# Antibody variants against a bacterial DUF3168 domain-containing protein

The target was a bacterial DUF3168 domain-containing protein: MSVDTIEKAIRSILVNNSTVKAITTRCYPATLPQDPTYPLILFFKVTGNRDHHLQGPSGLAHPRFQVEAWATTYDAAKALANAIRGALDGYKGTVGTVVIGSILIESERDVYEDAVSCHRVIMDFFVWHSE

The starting antibody Fv, numbered sequentially along each chain, was: VH: EVQLQESGPSLVKPSQTLSLTCSVTGVSVDEHQWNWIRKFPGNKFEYMGYIIAGGLVNYNPSLKSRISFTRDTSKNQFYLKLNSVTTEDTATYYCAIDTLDIWGAGTTVTVSS VL: DVVMTQSPVSLPVSLGDQASISCRSSQSLEDYGGVNFLHWFLQKPGQSPKLLIYKSSNPQSGVPDRFSGSGSGTDFTFKISRVEAEDLGVYFCFQDFTTPYTFGGGTKLEIK

All structures and binding effects were computed and would need experimental confirmation.

## CDR-H2 and the light-chain loops

Heavy-chain Y to E at position 50, with light-chain S to N at position 61, greatly weakened predicted binding relative to the starting design. Y50 had hydrogen-bonded to target E113 and R120, while S61 had no steady contact. The variant could not be placed reliably, perhaps because glutamate lacks the ring and would repel E113.

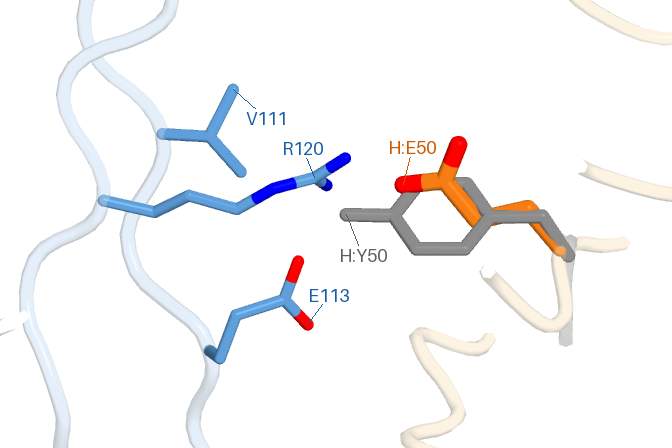
Heavy-chain Y to E at position 50, overlaid on the earlier pose near target V111, E113 and R120, with old side chains gray, new ones orange and target residues blue. Dashes in these pictures mark polar contacts in a single prediction; a bond that most other predictions lack is treated as absent in the text.

The next variant combined heavy-chain A to V at position 53 and G to R at position 54 with light-chain V to S at position 35, and raised predicted affinity. V53 extended alanine's contact with target T31 to the hydrophobic L32, L42 and W70. R54 lay along target L32, P33 and Q34, where glycine had made little contact, and S35 added a hydrogen bond to the target E106 backbone. Any could have contributed, and all entered the running best.

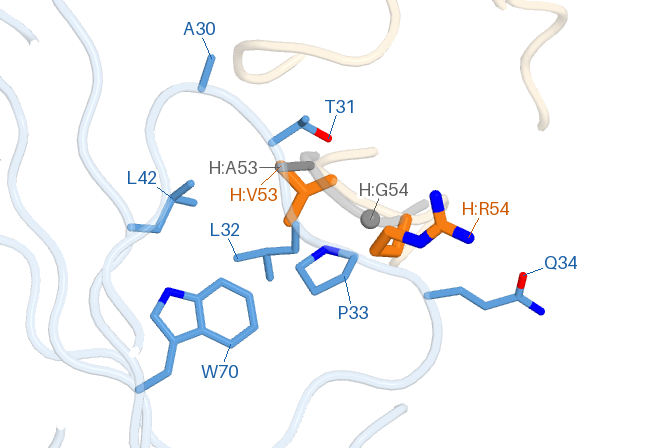
Heavy-chain A to V at position 53 and G to R at position 54, near target T31 through Q34, L42 and W70.

Heavy-chain Y to F at position 50, N to R at position 58 and D to Q at position 101 were expected to make binding much weaker. No dependable pose emerged. N58 had been marginal, but the other mutations removed the hydroxyl facing target E113 and R120 and the charge paired with target R50.

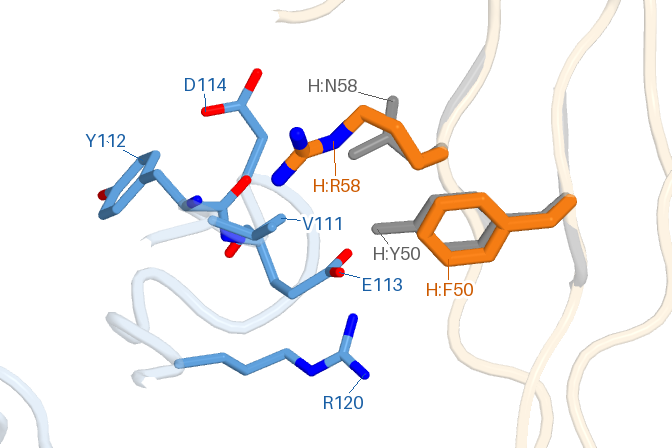
Heavy-chain N to R at position 58 and Y to F at position 50, overlaid on the earlier pose near target V111 through D114 and R120.

## CDR-H3 and the light-chain loops

Heavy-chain D to Q at position 98, with light-chain Q to V at position 60, improved predicted binding relative to the running best. D98 had only grazed the target, whereas the longer, neutral Q98 hydrogen-bonded to target Q66. V60 gave up a hydrogen bond to the target N49 backbone, so Q98 seemed the likelier contributor. Both were kept.

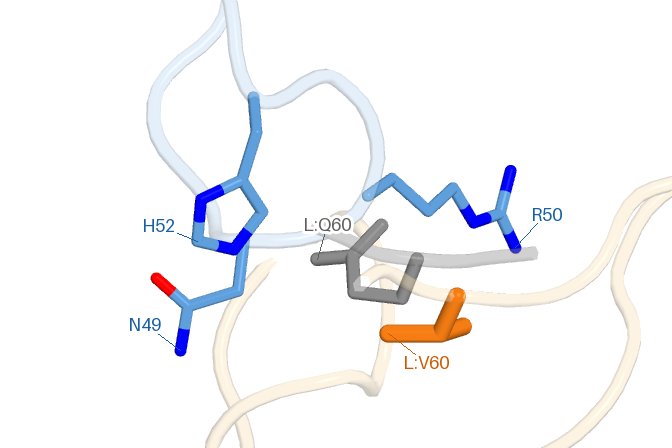
Light-chain Q to V at position 60, near target N49, R50 and H52.

Heavy-chain I to E at position 97, with light-chain S to Y at position 35, sharply lowered predicted affinity. E97 largely lost isoleucine's contact with target T47. Y35 rested against target E106 and S107, but light-chain F37 lost contact with target E108. Poorly accommodated charge or bulk may have been responsible.

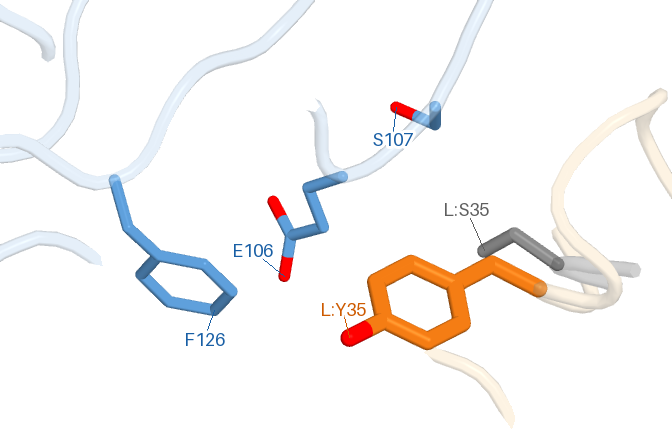
Light-chain S to Y at position 35, near target E106, S107 and F126.

Heavy-chain L to M at position 56 and T to W at position 99, with light-chain K to D at position 55, were expected to weaken binding severely. The pose became uncertain. L56 had contacted target W70 and V116, and the T99 backbone had bonded to target R50. K55 had formed salt bridges with target E106 and D124, so reversing its charge was one plausible cause, and tryptophan's bulk another.

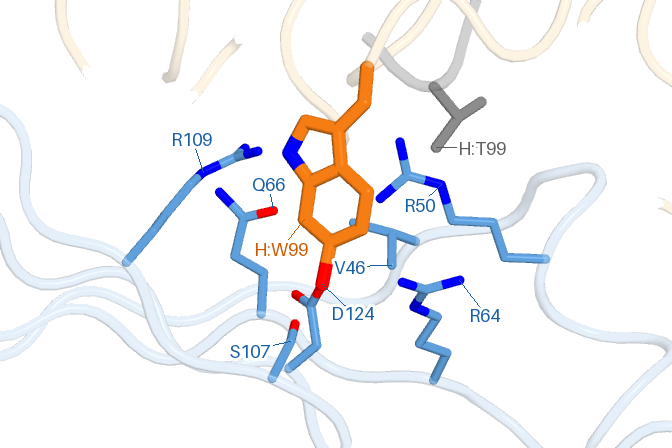
Heavy-chain T to W at position 99, near target R50, R64, Q66 and R109.

Heavy-chain Y to F at position 50 and I to V at position 102, with light-chain F to Y at position 97, left predicted binding far below the running best. I102 had lain against target G48 and F97 against target R109. Although conservative, the mutations yielded no reliable pose, with the missing Y50 hydroxyl again a suspect.

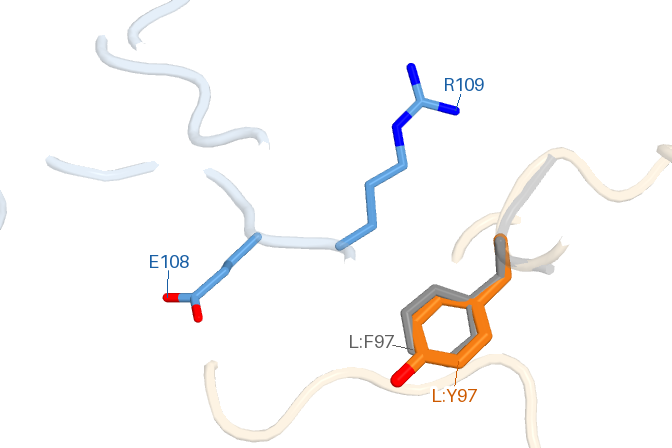
Light-chain F to Y at position 97, overlaid on the earlier pose near target E108 and R109.

## CDR-H2, CDR-L1 and CDR-L3

Heavy-chain V to A at position 53, with light-chain D to K at position 31, greatly reduced predicted affinity. The variant had no trustworthy placement. V53 had contacted target T31, L32 and W70, and D31 had hydrogen-bonded to the target E108 backbone. Because the starting design had accommodated alanine, suspicion fell mainly on lysine, which cannot accept that bond.

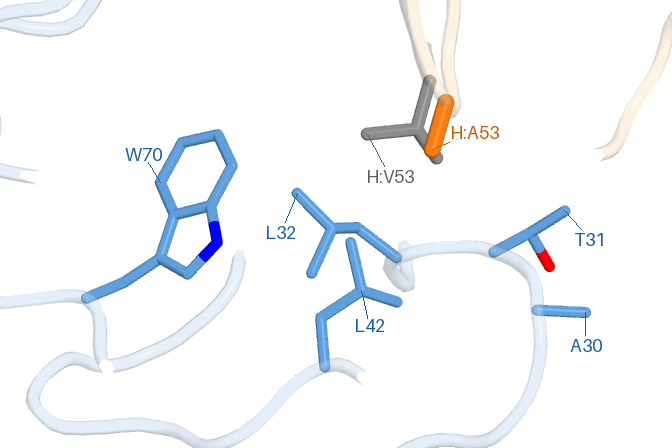
Heavy-chain V to A at position 53, near target T31, L32, L42 and W70.

Heavy-chain V to T at position 57 was expected to make binding neither stronger nor weaker. These similarly shaped residues both merely brushed target E113 and A115, and valine was retained.

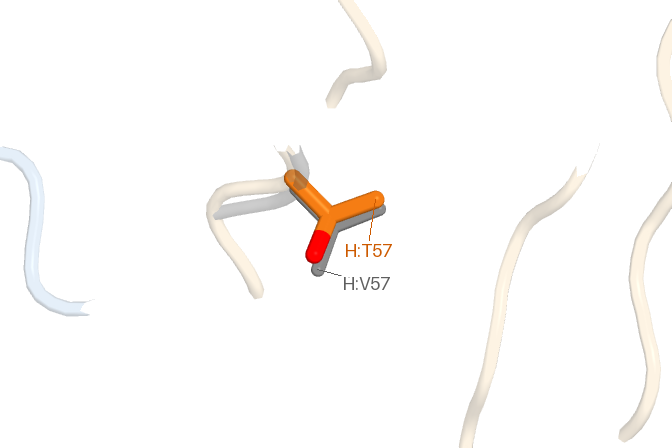
Heavy-chain V to T at position 57, with no target residue close enough to be drawn.

Heavy-chain R to K at position 54 weakened predicted binding relative to the running best. Lysine kept the contact with target L32 but lost arginine's packing and hydrogen bond with target Q34. Since the charge was unchanged, the reach and shape of the guanidinium group probably mattered.

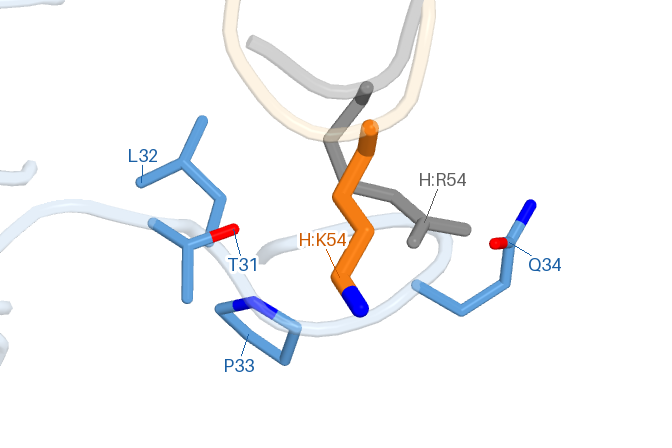
Heavy-chain R to K at position 54, near target T31 through Q34.

Light-chain F to G at position 97 and Y to N at position 101 lowered predicted affinity steeply. F97 had rested against target R109, and Y101 had hydrogen-bonded to it. Removing both rings presumably dismantled that arginine's seat, and no settled pose remained.

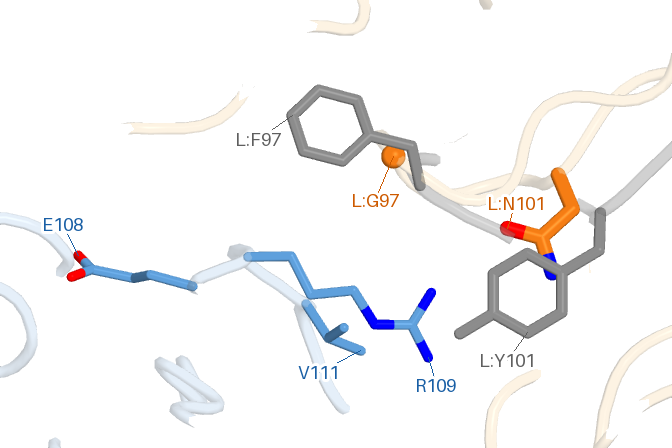
Light-chain F to G at position 97 and Y to N at position 101, near target E108, R109 and V111.

Heavy-chain Y to L at position 50 and I to V at position 52 were expected to make binding far weaker. Leucine could not reproduce the hydrogen bonds to target E113 and R120, and valine offered less surface to target W70. The complex could not be modelled with confidence.

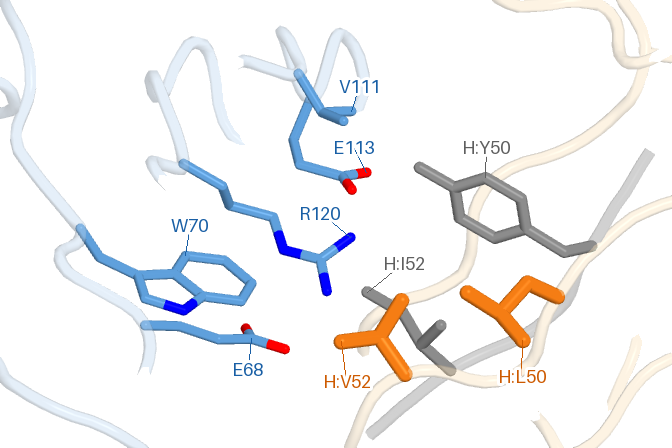
Heavy-chain I to V at position 52 and Y to L at position 50, near target W70, E113 and R120.

## CDR-L1 and the neighbouring loops

Light-chain G to Y at position 33 improved predicted binding relative to the running best. Glycine had made no steady contact, whereas tyrosine lay against target R85, I105, S107 and E108 and hydrogen-bonded to R85. Its ring and hydroxyl apparently suited this unused, partly polar surface, and it was carried forward.

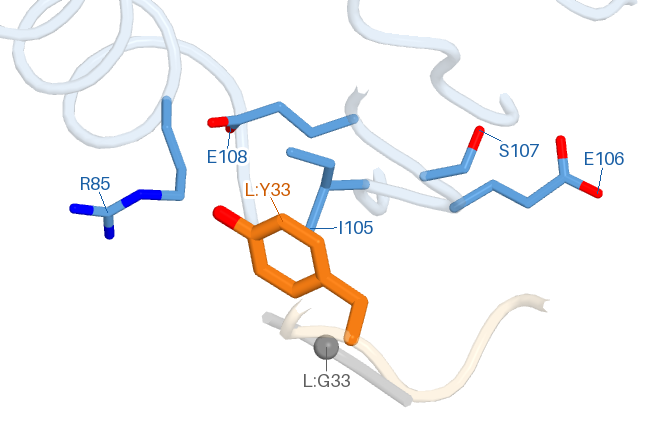
Light-chain G to Y at position 33, near target R85 and I105 through E108.

Heavy-chain L to I at position 56, with light-chain Y to K at position 32, raised predicted affinity. I56 preserved contacts with target W70 and V116 and added target E113, to which heavy-chain N58 now hydrogen-bonded. Y32 had by then lacked a steady partner, while K32 formed a salt bridge with target E108 despite the nearby positive charge of target K78. Both were kept, although their contributions could not be separated.

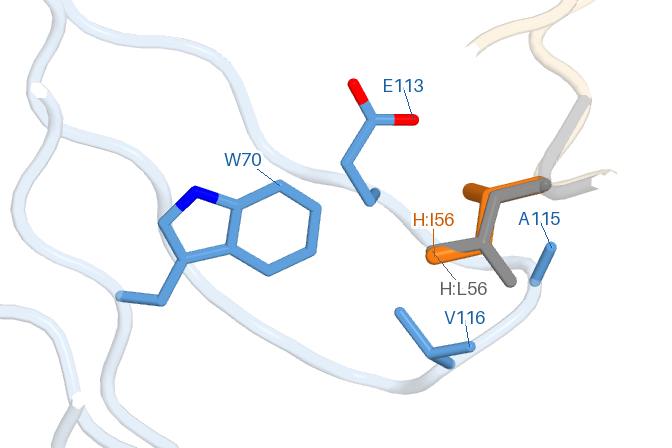
Heavy-chain L to I at position 56, near target W70, E113, A115 and V116.

Light-chain V to I at position 60 was expected to leave binding essentially unchanged. Isoleucine added contact with target R50 to that with N49, without evident benefit, so valine stayed.

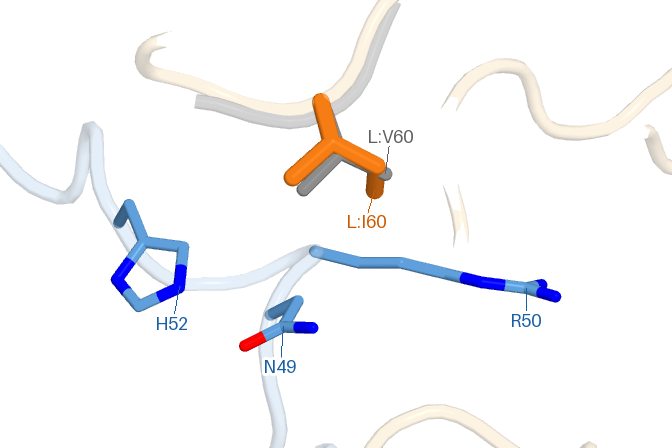
Light-chain V to I at position 60, near target N49, R50 and H52.

## The interface as a whole

The best design overall carried heavy-chain V53, R54, I56 and Q98 and light-chain K32, Y33, S35 and V60. It had a confidently modelled interface and far better predicted binding than the start.

Its sequence was: VH: EVQLQESGPSLVKPSQTLSLTCSVTGVSVDEHQWNWIRKFPGNKFEYMGYIIVRGIVNYNPSLKSRISFTRDTSKNQFYLKLNSVTTEDTATYYCAIQTLDIWGAGTTVTVSS VL: DVVMTQSPVSLPVSLGDQASISCRSSQSLEDKYGSNFLHWFLQKPGQSPKLLIYKSSNPVSGVPDRFSGSGSGTDFTFKISRVEAEDLGVYFCFQDFTTPYTFGGGTKLEIK

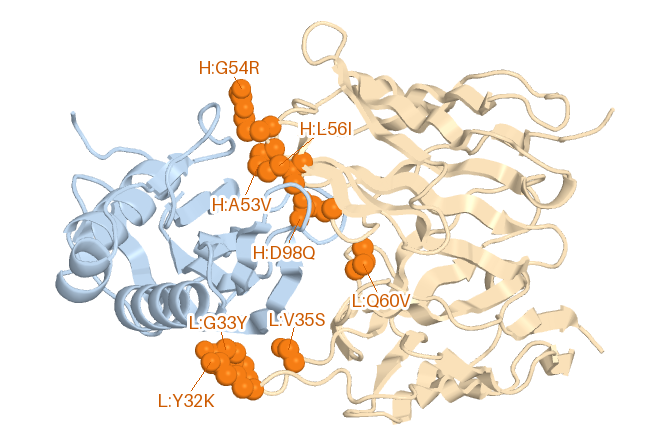
The final complex, with the target pale blue, the binder pale orange and side chains differing from the start as orange spheres.

On the heavy chain, the predictions favored branched hydrophobic residues at positions 52, 53 and 56 around target W70, and arginine over lysine at 54 beside target Q34. Polar contacts came from Y50 to target E113 and R120, Q98 to target Q66, and D101 to target R50.

On the light chain, they favored tyrosine at 33 against target R85, lysines at 32 and 55 facing target acids, D31 and a small S35 along the target's E106–E108 stretch, and D96, F97 and Y101 around target R109. Conservative mutations at heavy-chain 57 and light-chain 60 made little difference.

The predictions argued against replacing heavy-chain Y50, reversing the charge of light-chain D31 or K55, and stripping the rings around target R109, although each of these was tested only in variants with several mutations.